# Minibinder mutations against a Rap1a immunity protein domain

The target was a Rap1a immunity protein domain-containing protein from Paracoccaceae.

Target sequence: MKIRFLAPAALALGLSATLPAHADLVIQGRAAQALQCSALLYMVSDELYSAGYISKGDLDWAQSAAVVMLDHVPGTDEQKAQAMVQRFQKIFATRSLPDLMKEFDKTAPWCKKNFL

Starting binder sequence: SPPSEPERAMLRHGGRRAGAANVENVDKYVDAFSVLAVDEDDDEEGRAKVAEWRARRAAEGEADDPVFDDDPVRV

Here is the predicted structure of the unmutated complex.
């Protein structure tokens, strides 16, 4: 079972108050474009690195650049992480890898100009 | 911050890699990646790479502005 080394009572004391934005945050418009740019860069760099086509330094740069793009997305770090996971899941469900690569090639310069 | 490393690792293991070795013209996509990292202001070689990349896209008839899948995300 996962749980738990972690005592629920200790976390409950730290977390009981939280969340001004536990309600719906909708990421849309330009922010959704930044989210998409970040997700494409992250996924493509991961695939190219895993296949041996770019270096670890190139991967590290790409991950940092993807984070810079997320500065254009509202919300807490946790909300941004959840948004990225949702976008990764959608991309995996709707694209082949060749189509993902084509989409990246089409969008990368626009993403750079607008969010880097 | 983006998803934690365990979350990203779990997404990476989703079998999506099966197609990477079968992507034709992978060098084209490595070049597109390289264009992102270029500092055009201080790098003549970088400017040449961007110009070559633009010429290739124009020869292929690609639109100037891409159409994204930018559907809203609710979190």
């Amino acid at each position: 079972m996962k749980i738990r080394f972690l005592a629920p009572a200790a976390l409950a004391l730290g977390l009981s108050a939280t969340l001004p934005a536990h309600a719906d945050l909708v990421i849309q418009g330009r922010a959704a474009q930044a989210l998409q740019c970040s997700a494409l860069l992250y996924m493509v760099s991961d695939e190219l690195y895993s296949a041996g086509y770019i270096s670890k330094g190139d991967l590290d740069w790409a991950q940092s650049a993807a984070v810079v793009m997320l500065d254009h997305v509202p919300g807490t770090d946790e909300q941004k992480a959840q948004a990225m996971v949702q976008r990764f899941q959608k991309i995996f469900a709707t694209r082949s890898l060749p189509d993902l690569m084509k989409e990246f090639d089409k969008t990368a310069p626009w993403c750079k100009k607008n969010f880097l | 911050s983006p998803p934690s490393e365990p979350e990203r690792a779990m997404l990476r293991h989703g079998g999506r890699r099966a197609g990477a070795a079968n992507v034709e013209n992978v060098d084209k996509y490595v070049d597109a990646f390289s264009v992102l990292a270029v500092d055009e202001d201080d790098d003549e070689e970088g400017r040449a790479k961007v110009a070559e990349w633009r010429a290739r896209r124009a020869a292929e008839g690609e639109a100037d502005d891409p159409v994204f899948d930018d559907d809203p995300v609710r979190v």

Every binding outcome, like every structure, came from a computed prediction of the interface rather than a measurement.

## E62K

The loop mutation E62K was predicted to be tolerated, with no clear gain. Neither version of the binder could be placed reliably on the target, so no contacts were available to interpret the charge reversal. The starting design remained the running best.

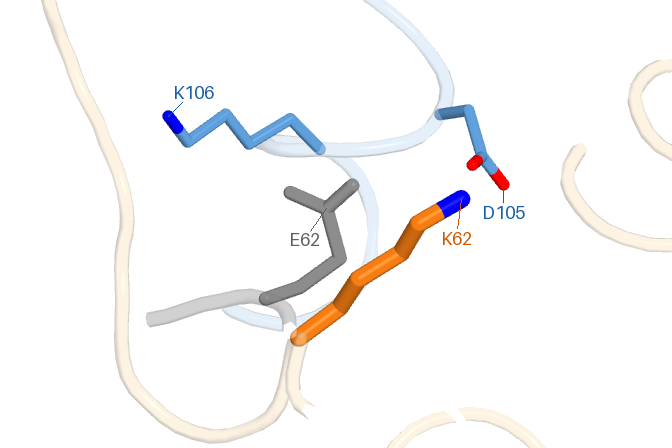
E62K with target D105 and K106, showing the old side chain in gray, the new one in orange and target residues in blue. Throughout, dashed lines are the polar contacts of just the one model drawn; only those that persist from model to model count as bonds in the text.

## E5I

E5I, in helix 1, was predicted to be highly advantageous. The binder now adopted a defined pose, with I5 against target L70, D77, K80 and A81. Isoleucine probably suited this partly nonpolar patch, where glutamate would have brought a negative charge near D77. This candidate became the running best.

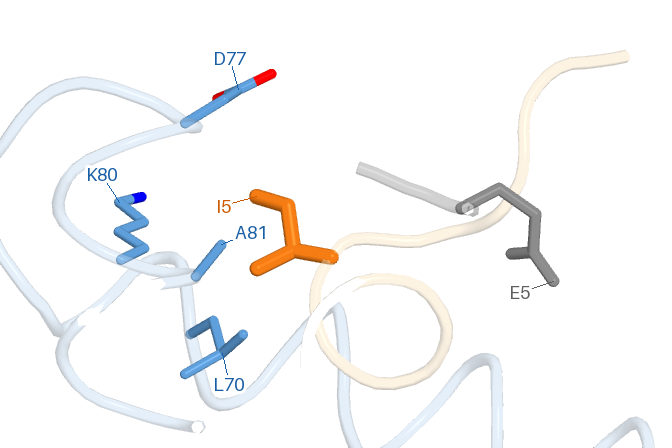
E5I with target L70, D77, K80 and A81, the old binder overlaid on the new pose.

## Y29K, V50M and P72H

Together, Y29K, V50M and P72H were expected to hurt badly, and were dropped. Binder Y29 in helix 2 had rested on target M101, K102 and D105, and loop residue P72 on target Q28, while V50 in helix 3 had no consistent partner. Losing the aromatic ring may explain why the pose became uncertain, although no mutation was tested alone.

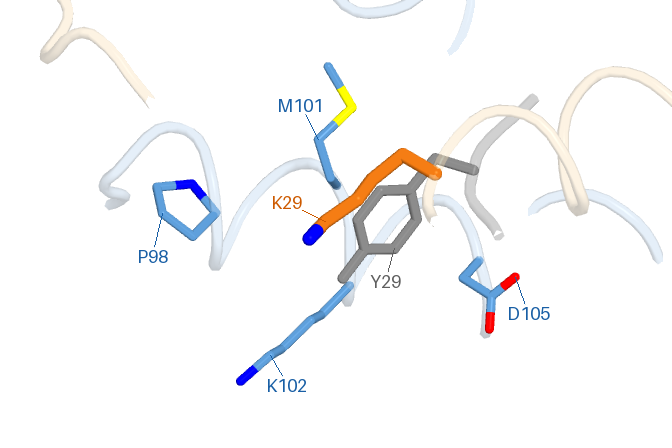
Y29K with target P98, M101, K102 and D105.

## K28N and F33Y

The candidate with K28N and F33Y, both in helix 2, was expected to be a weaker binder and was set aside. N28 only grazed target D105, with which K28 had formed a salt bridge. Y33 kept the phenylalanine's contacts and hydrogen-bonded to the backbone of target D58. The lost charge pair or the cost of burying a hydroxyl could have outweighed that gain.

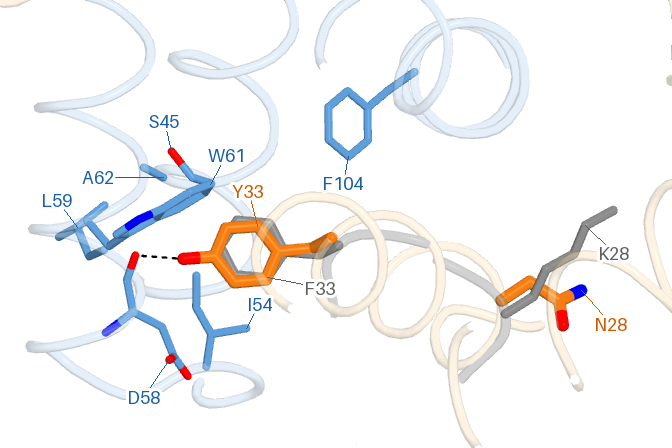
F33Y and K28N with target S45, I54, D58 and F104.

## E7L and V35D

E7L in helix 1 and V35D in helix 2 were predicted to be severely damaging, and neither was kept. E7 had only brushed target Y42, while the V35 backbone had hydrogen-bonded to target K112. With no dependable pose for the candidate, these modest contacts left the loss unexplained.

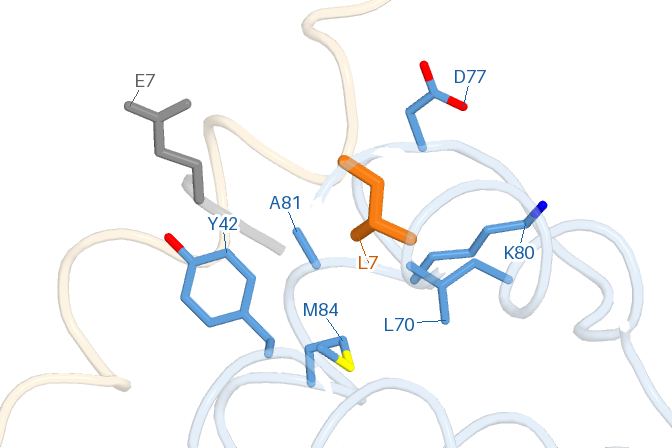
E7L overlaid on the earlier pose, with target Y42, L70 and M84.

## D39F and D70K

A much weaker binder was expected from the loop mutations D39F and D70K, which were discarded. D39 had lacked a steady partner, and D70 had lightly touched target G29, A32, Q33 and R87. A lysine near R87 might have been repelled, but the new placement was too uncertain to tell.

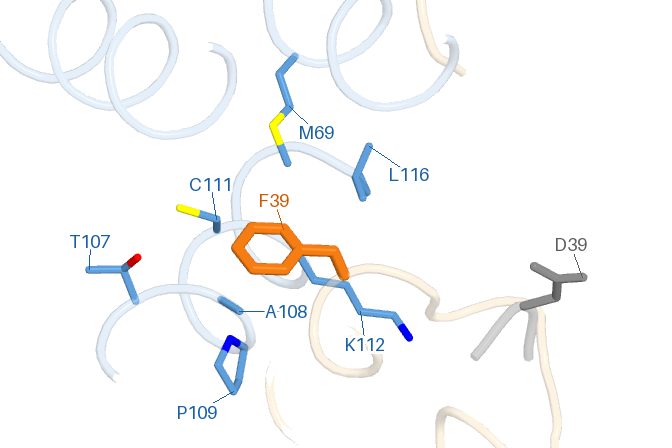
D39F overlaid on the earlier pose, with target M69, K112 and L116.

## R57W

R57W, in helix 3, was predicted to be very damaging and was rejected. R57 had formed a salt bridge with target D105 and leaned against K106. Tryptophan left no well-defined complex, suggesting that the site needed the positive charge or could not accommodate a bulky ring.

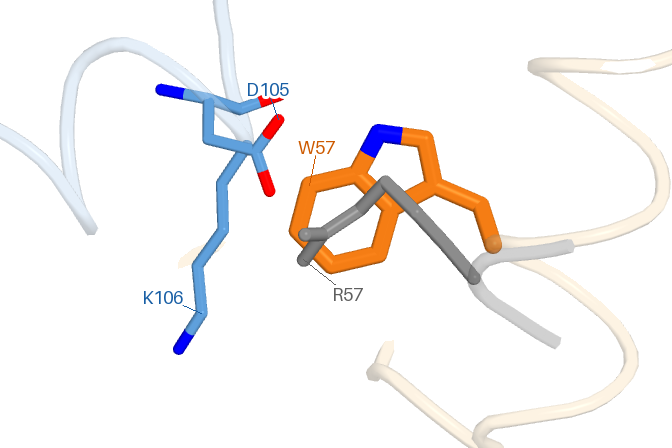
R57W overlaid on the earlier pose, with target D105 and K106.

## P6A and R57Y

Pairing P6A with R57Y was expected to hurt greatly, so the running best stood. In helix 1, P6 had nestled among target Y42, A66, V67, L70 and M84. The candidate could not be positioned reliably, perhaps because another aromatic had replaced R57; the alanine's share was unresolved.

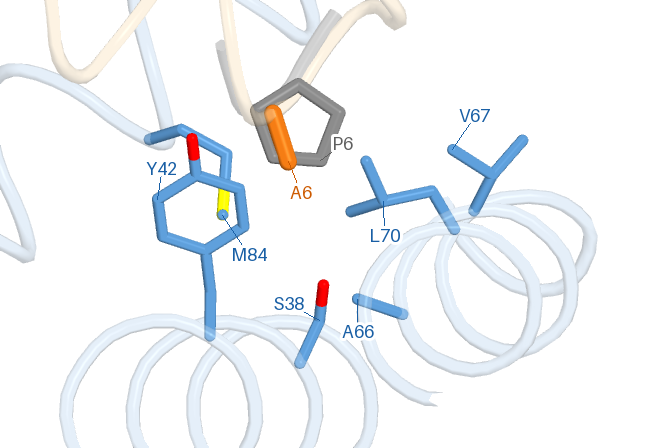
P6A with target Y42, A66, V67, L70 and M84.

## A32K, D41W and R74K

A32K, D41W and R74K were jointly predicted to be strongly damaging and were not retained. A32 in helix 2 had skimmed target F104 and D105, and loop residue D41 had made no lasting contact. Strand residue R74 had formed a salt bridge with target D24 and a backbone hydrogen bond to Q86. Crowding at position 32 or altered charge pairing at 74 was plausible, but no trustworthy pose distinguished them.

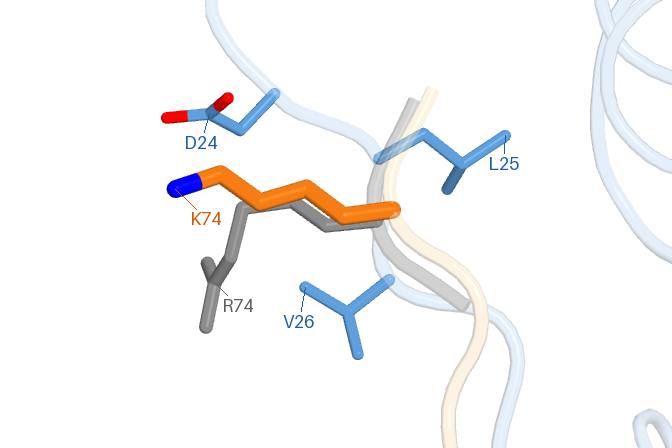
R74K with target D24, L25 and V26.

## F33N

F33N alone was expected to give a far weaker binder and was dropped. F33 had occupied a pocket lined by target L41, S45, I54, D58, A62 and F104. The small, polar asparagine probably could not replace that hydrophobic packing, and the binding mode became indeterminate.

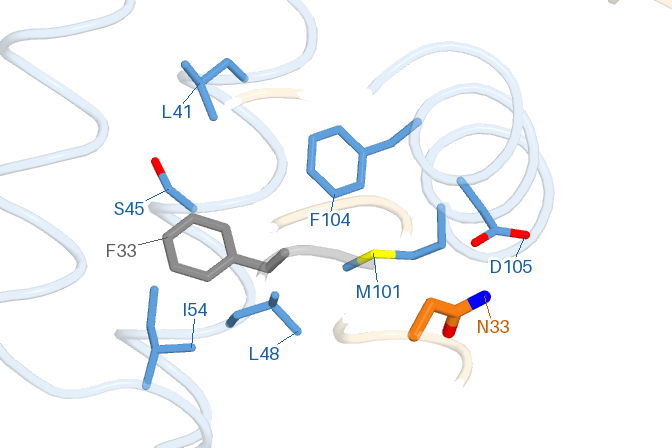
F33N overlaid on the earlier pose, with target L41, S45, I54 and F104.

## D69Q

The loop mutation D69Q was predicted to be tolerated, leaving the running best unchanged. D69 had formed salt bridges with target R87, K90 and R95, whereas Q69 held no persistent contact. Those bridges may have contributed little net benefit, or new contacts, such as binder E40 against target K112, may have compensated.

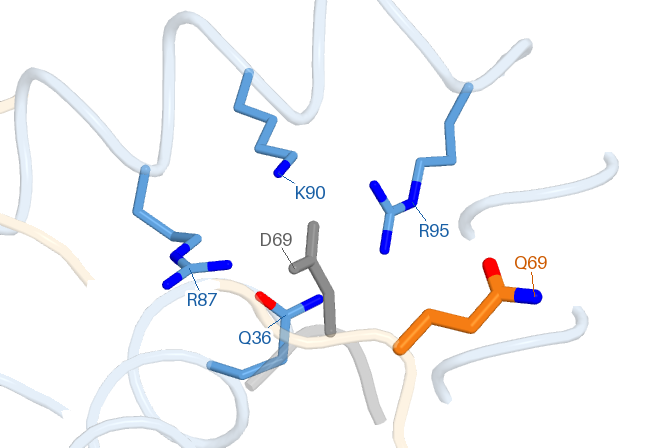
D69Q with target Q36, R87, K90 and R95.

## F33H

F33H was expected to hurt substantially and was not carried forward. The pose that had seated F33 among target L41, I54 and F104 gave way to an uncertain one. Histidine is aromatic but smaller and more polar, suggesting that the pocket needed hydrophobic bulk as well as a ring.

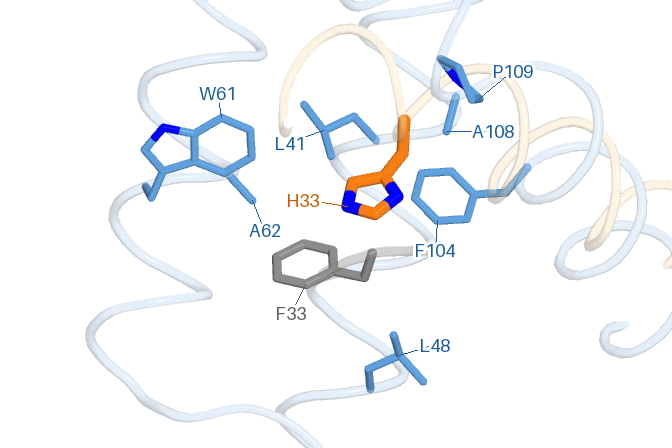
F33H overlaid on the earlier pose, with target L41, L48, W61 and F104.

## E7D and Y29T

The combination of E7D and Y29T was predicted to be damaging and was set aside. D7 lost the faint contact with target Y42. T29 met target L48, M101 and F104 and hydrogen-bonded to D105, but no longer reached K102. Helix 1 contacts also shifted, with I5 leaving target D77 and K80, so either region could have been responsible.

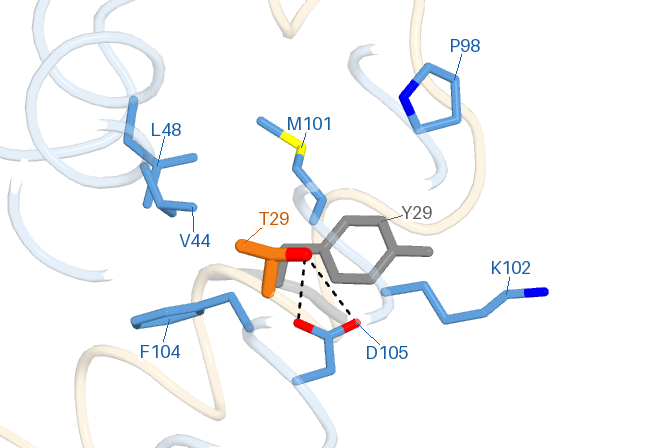
Y29T with target L48, M101, K102, F104 and D105.

## M10Y and A18R

M10Y and A18R were expected to help, and this candidate became the running best. In helix 1, Y10 retained methionine's contacts with target Y42, F88 and F92 and added a hydrogen bond to D46. Loop residue A18 had scarcely reached target E47 and S50. R18 bonded through its backbone to target E47, lay against F92 and L97, and hydrogen-bonded to the backbones of F92 and R95. Binder R17 also gained a salt bridge with target D46. Either larger side chain could have improved the fit.

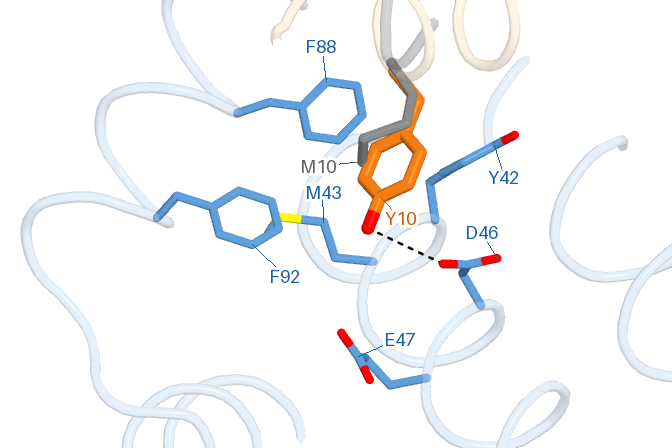
M10Y with target Y42, D46, F88 and F92.

## D31L and P72I

With D31L and P72I, the candidate was expected to be a stronger binder, and both were kept. Position 31 in helix 2 still had no regular partner, and I72 touched target Q28 as proline had. Elsewhere, binder F33 gained target L48 and binder V67 gained target E103 and K106, while binder K28 lost its salt bridge. The benefit may therefore have been indirect.

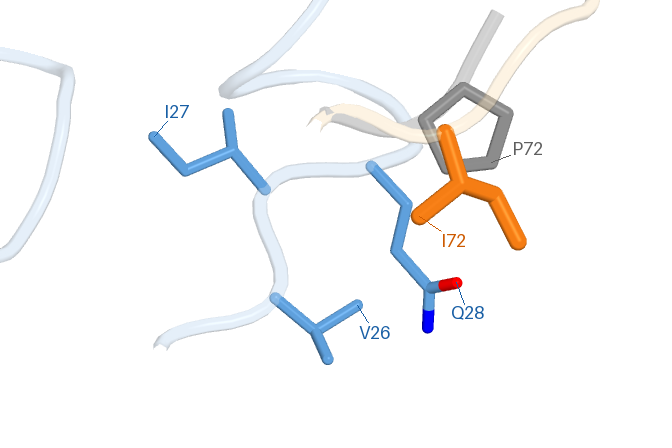
P72I with target V26, I27 and Q28.

## H13A, E24P and L36A

H13A, E24P and L36A were predicted to be advantageous together, giving a new running best. A13 in helix 1 kept target V85 and F88 but lost F92, and loop residue P24 newly grazed target P98. In helix 2, A36 retained target A108 while giving up W61, F104 and K112. Binder F33 now reached target W61, although binder Y10 lost its hydrogen bond. Smaller side chains may have let the helices settle, or proline may have stiffened the loop.

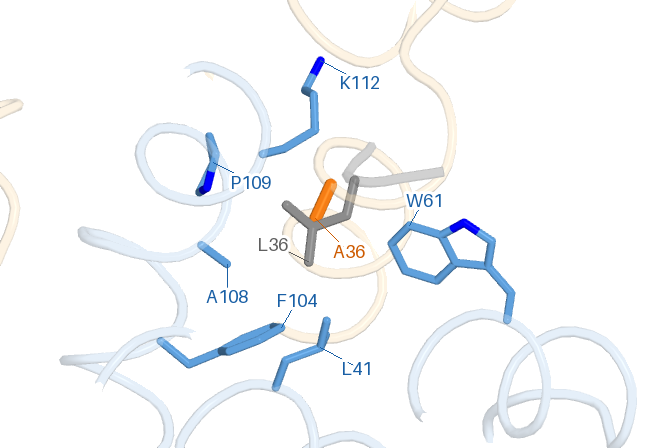
L36A with target W61, F104, A108 and K112.

## A36F and I72P

A36F with the reversion I72P was predicted to be highly damaging, and both were rejected. F36 extended beyond target A108 to L41, M69, F104, C111, K112 and L116, while P72 still met target Q28. However, binder A13 lost target F88, and binder G19 lost its hydrogen bond to target E47. The ring may have displaced the binder despite its added contacts, though the reversion could also have contributed.

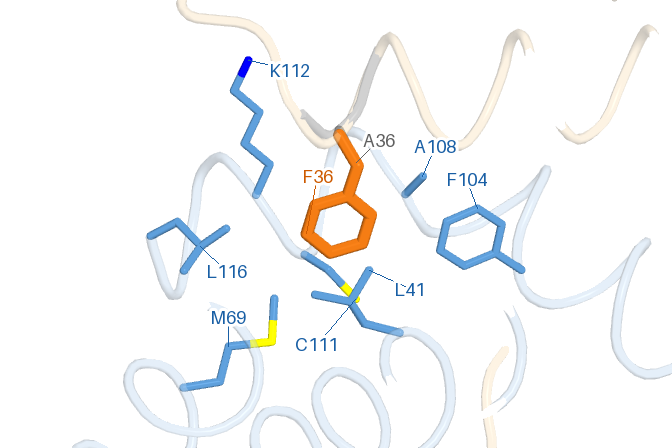
A36F with target L41, M69, F104, A108 and L116.

## The overall best design

The best design carried E5I, M10Y, H13A, A18R, E24P, D31L, L36A and P72I, and was expected to be a far stronger binder than the start.

Final sequence: SPPSIPERAYLRAGGRRRGAANVPNVDKYVLAFSVAAVDEDDDEEGRAKVAEWRARRAAEGEADDPVFDDDIVRV

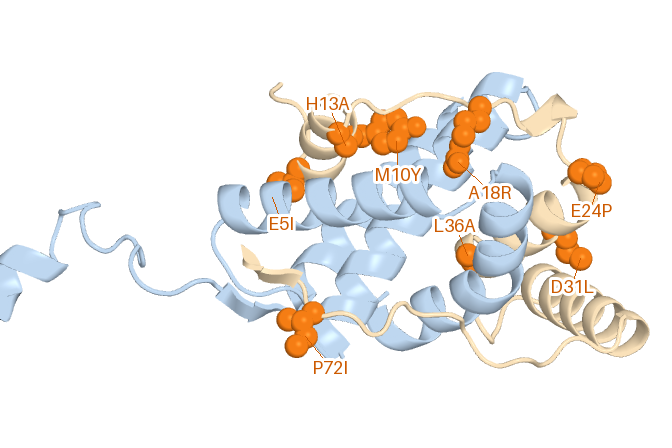
The final complex, with the target in pale blue, the binder in pale orange and side chains differing from the start as orange spheres.

## What the predictions favored

Single mutations gave the clearest preferences. The predictions favored hydrophobic isoleucine at binder position 5 beside target L70 and A81, phenylalanine at 33 in the pocket around target L41, I54 and F104, and arginine at 57 opposite target D105.

Grouped mutations gave less direct support to binder Y10 among the target's aromatic rings, a long R18 reaching target F92 and L97, P6 and Y29 for packing, alanines at 13 and 36, and I72 beside target Q28.

The predictions argued against glutamate at binder position 5, more polar residues at 33, aromatics at 57 and, tentatively, a large ring at 36. They favored side chains matched to each site in size and polarity over those that simply added contacts.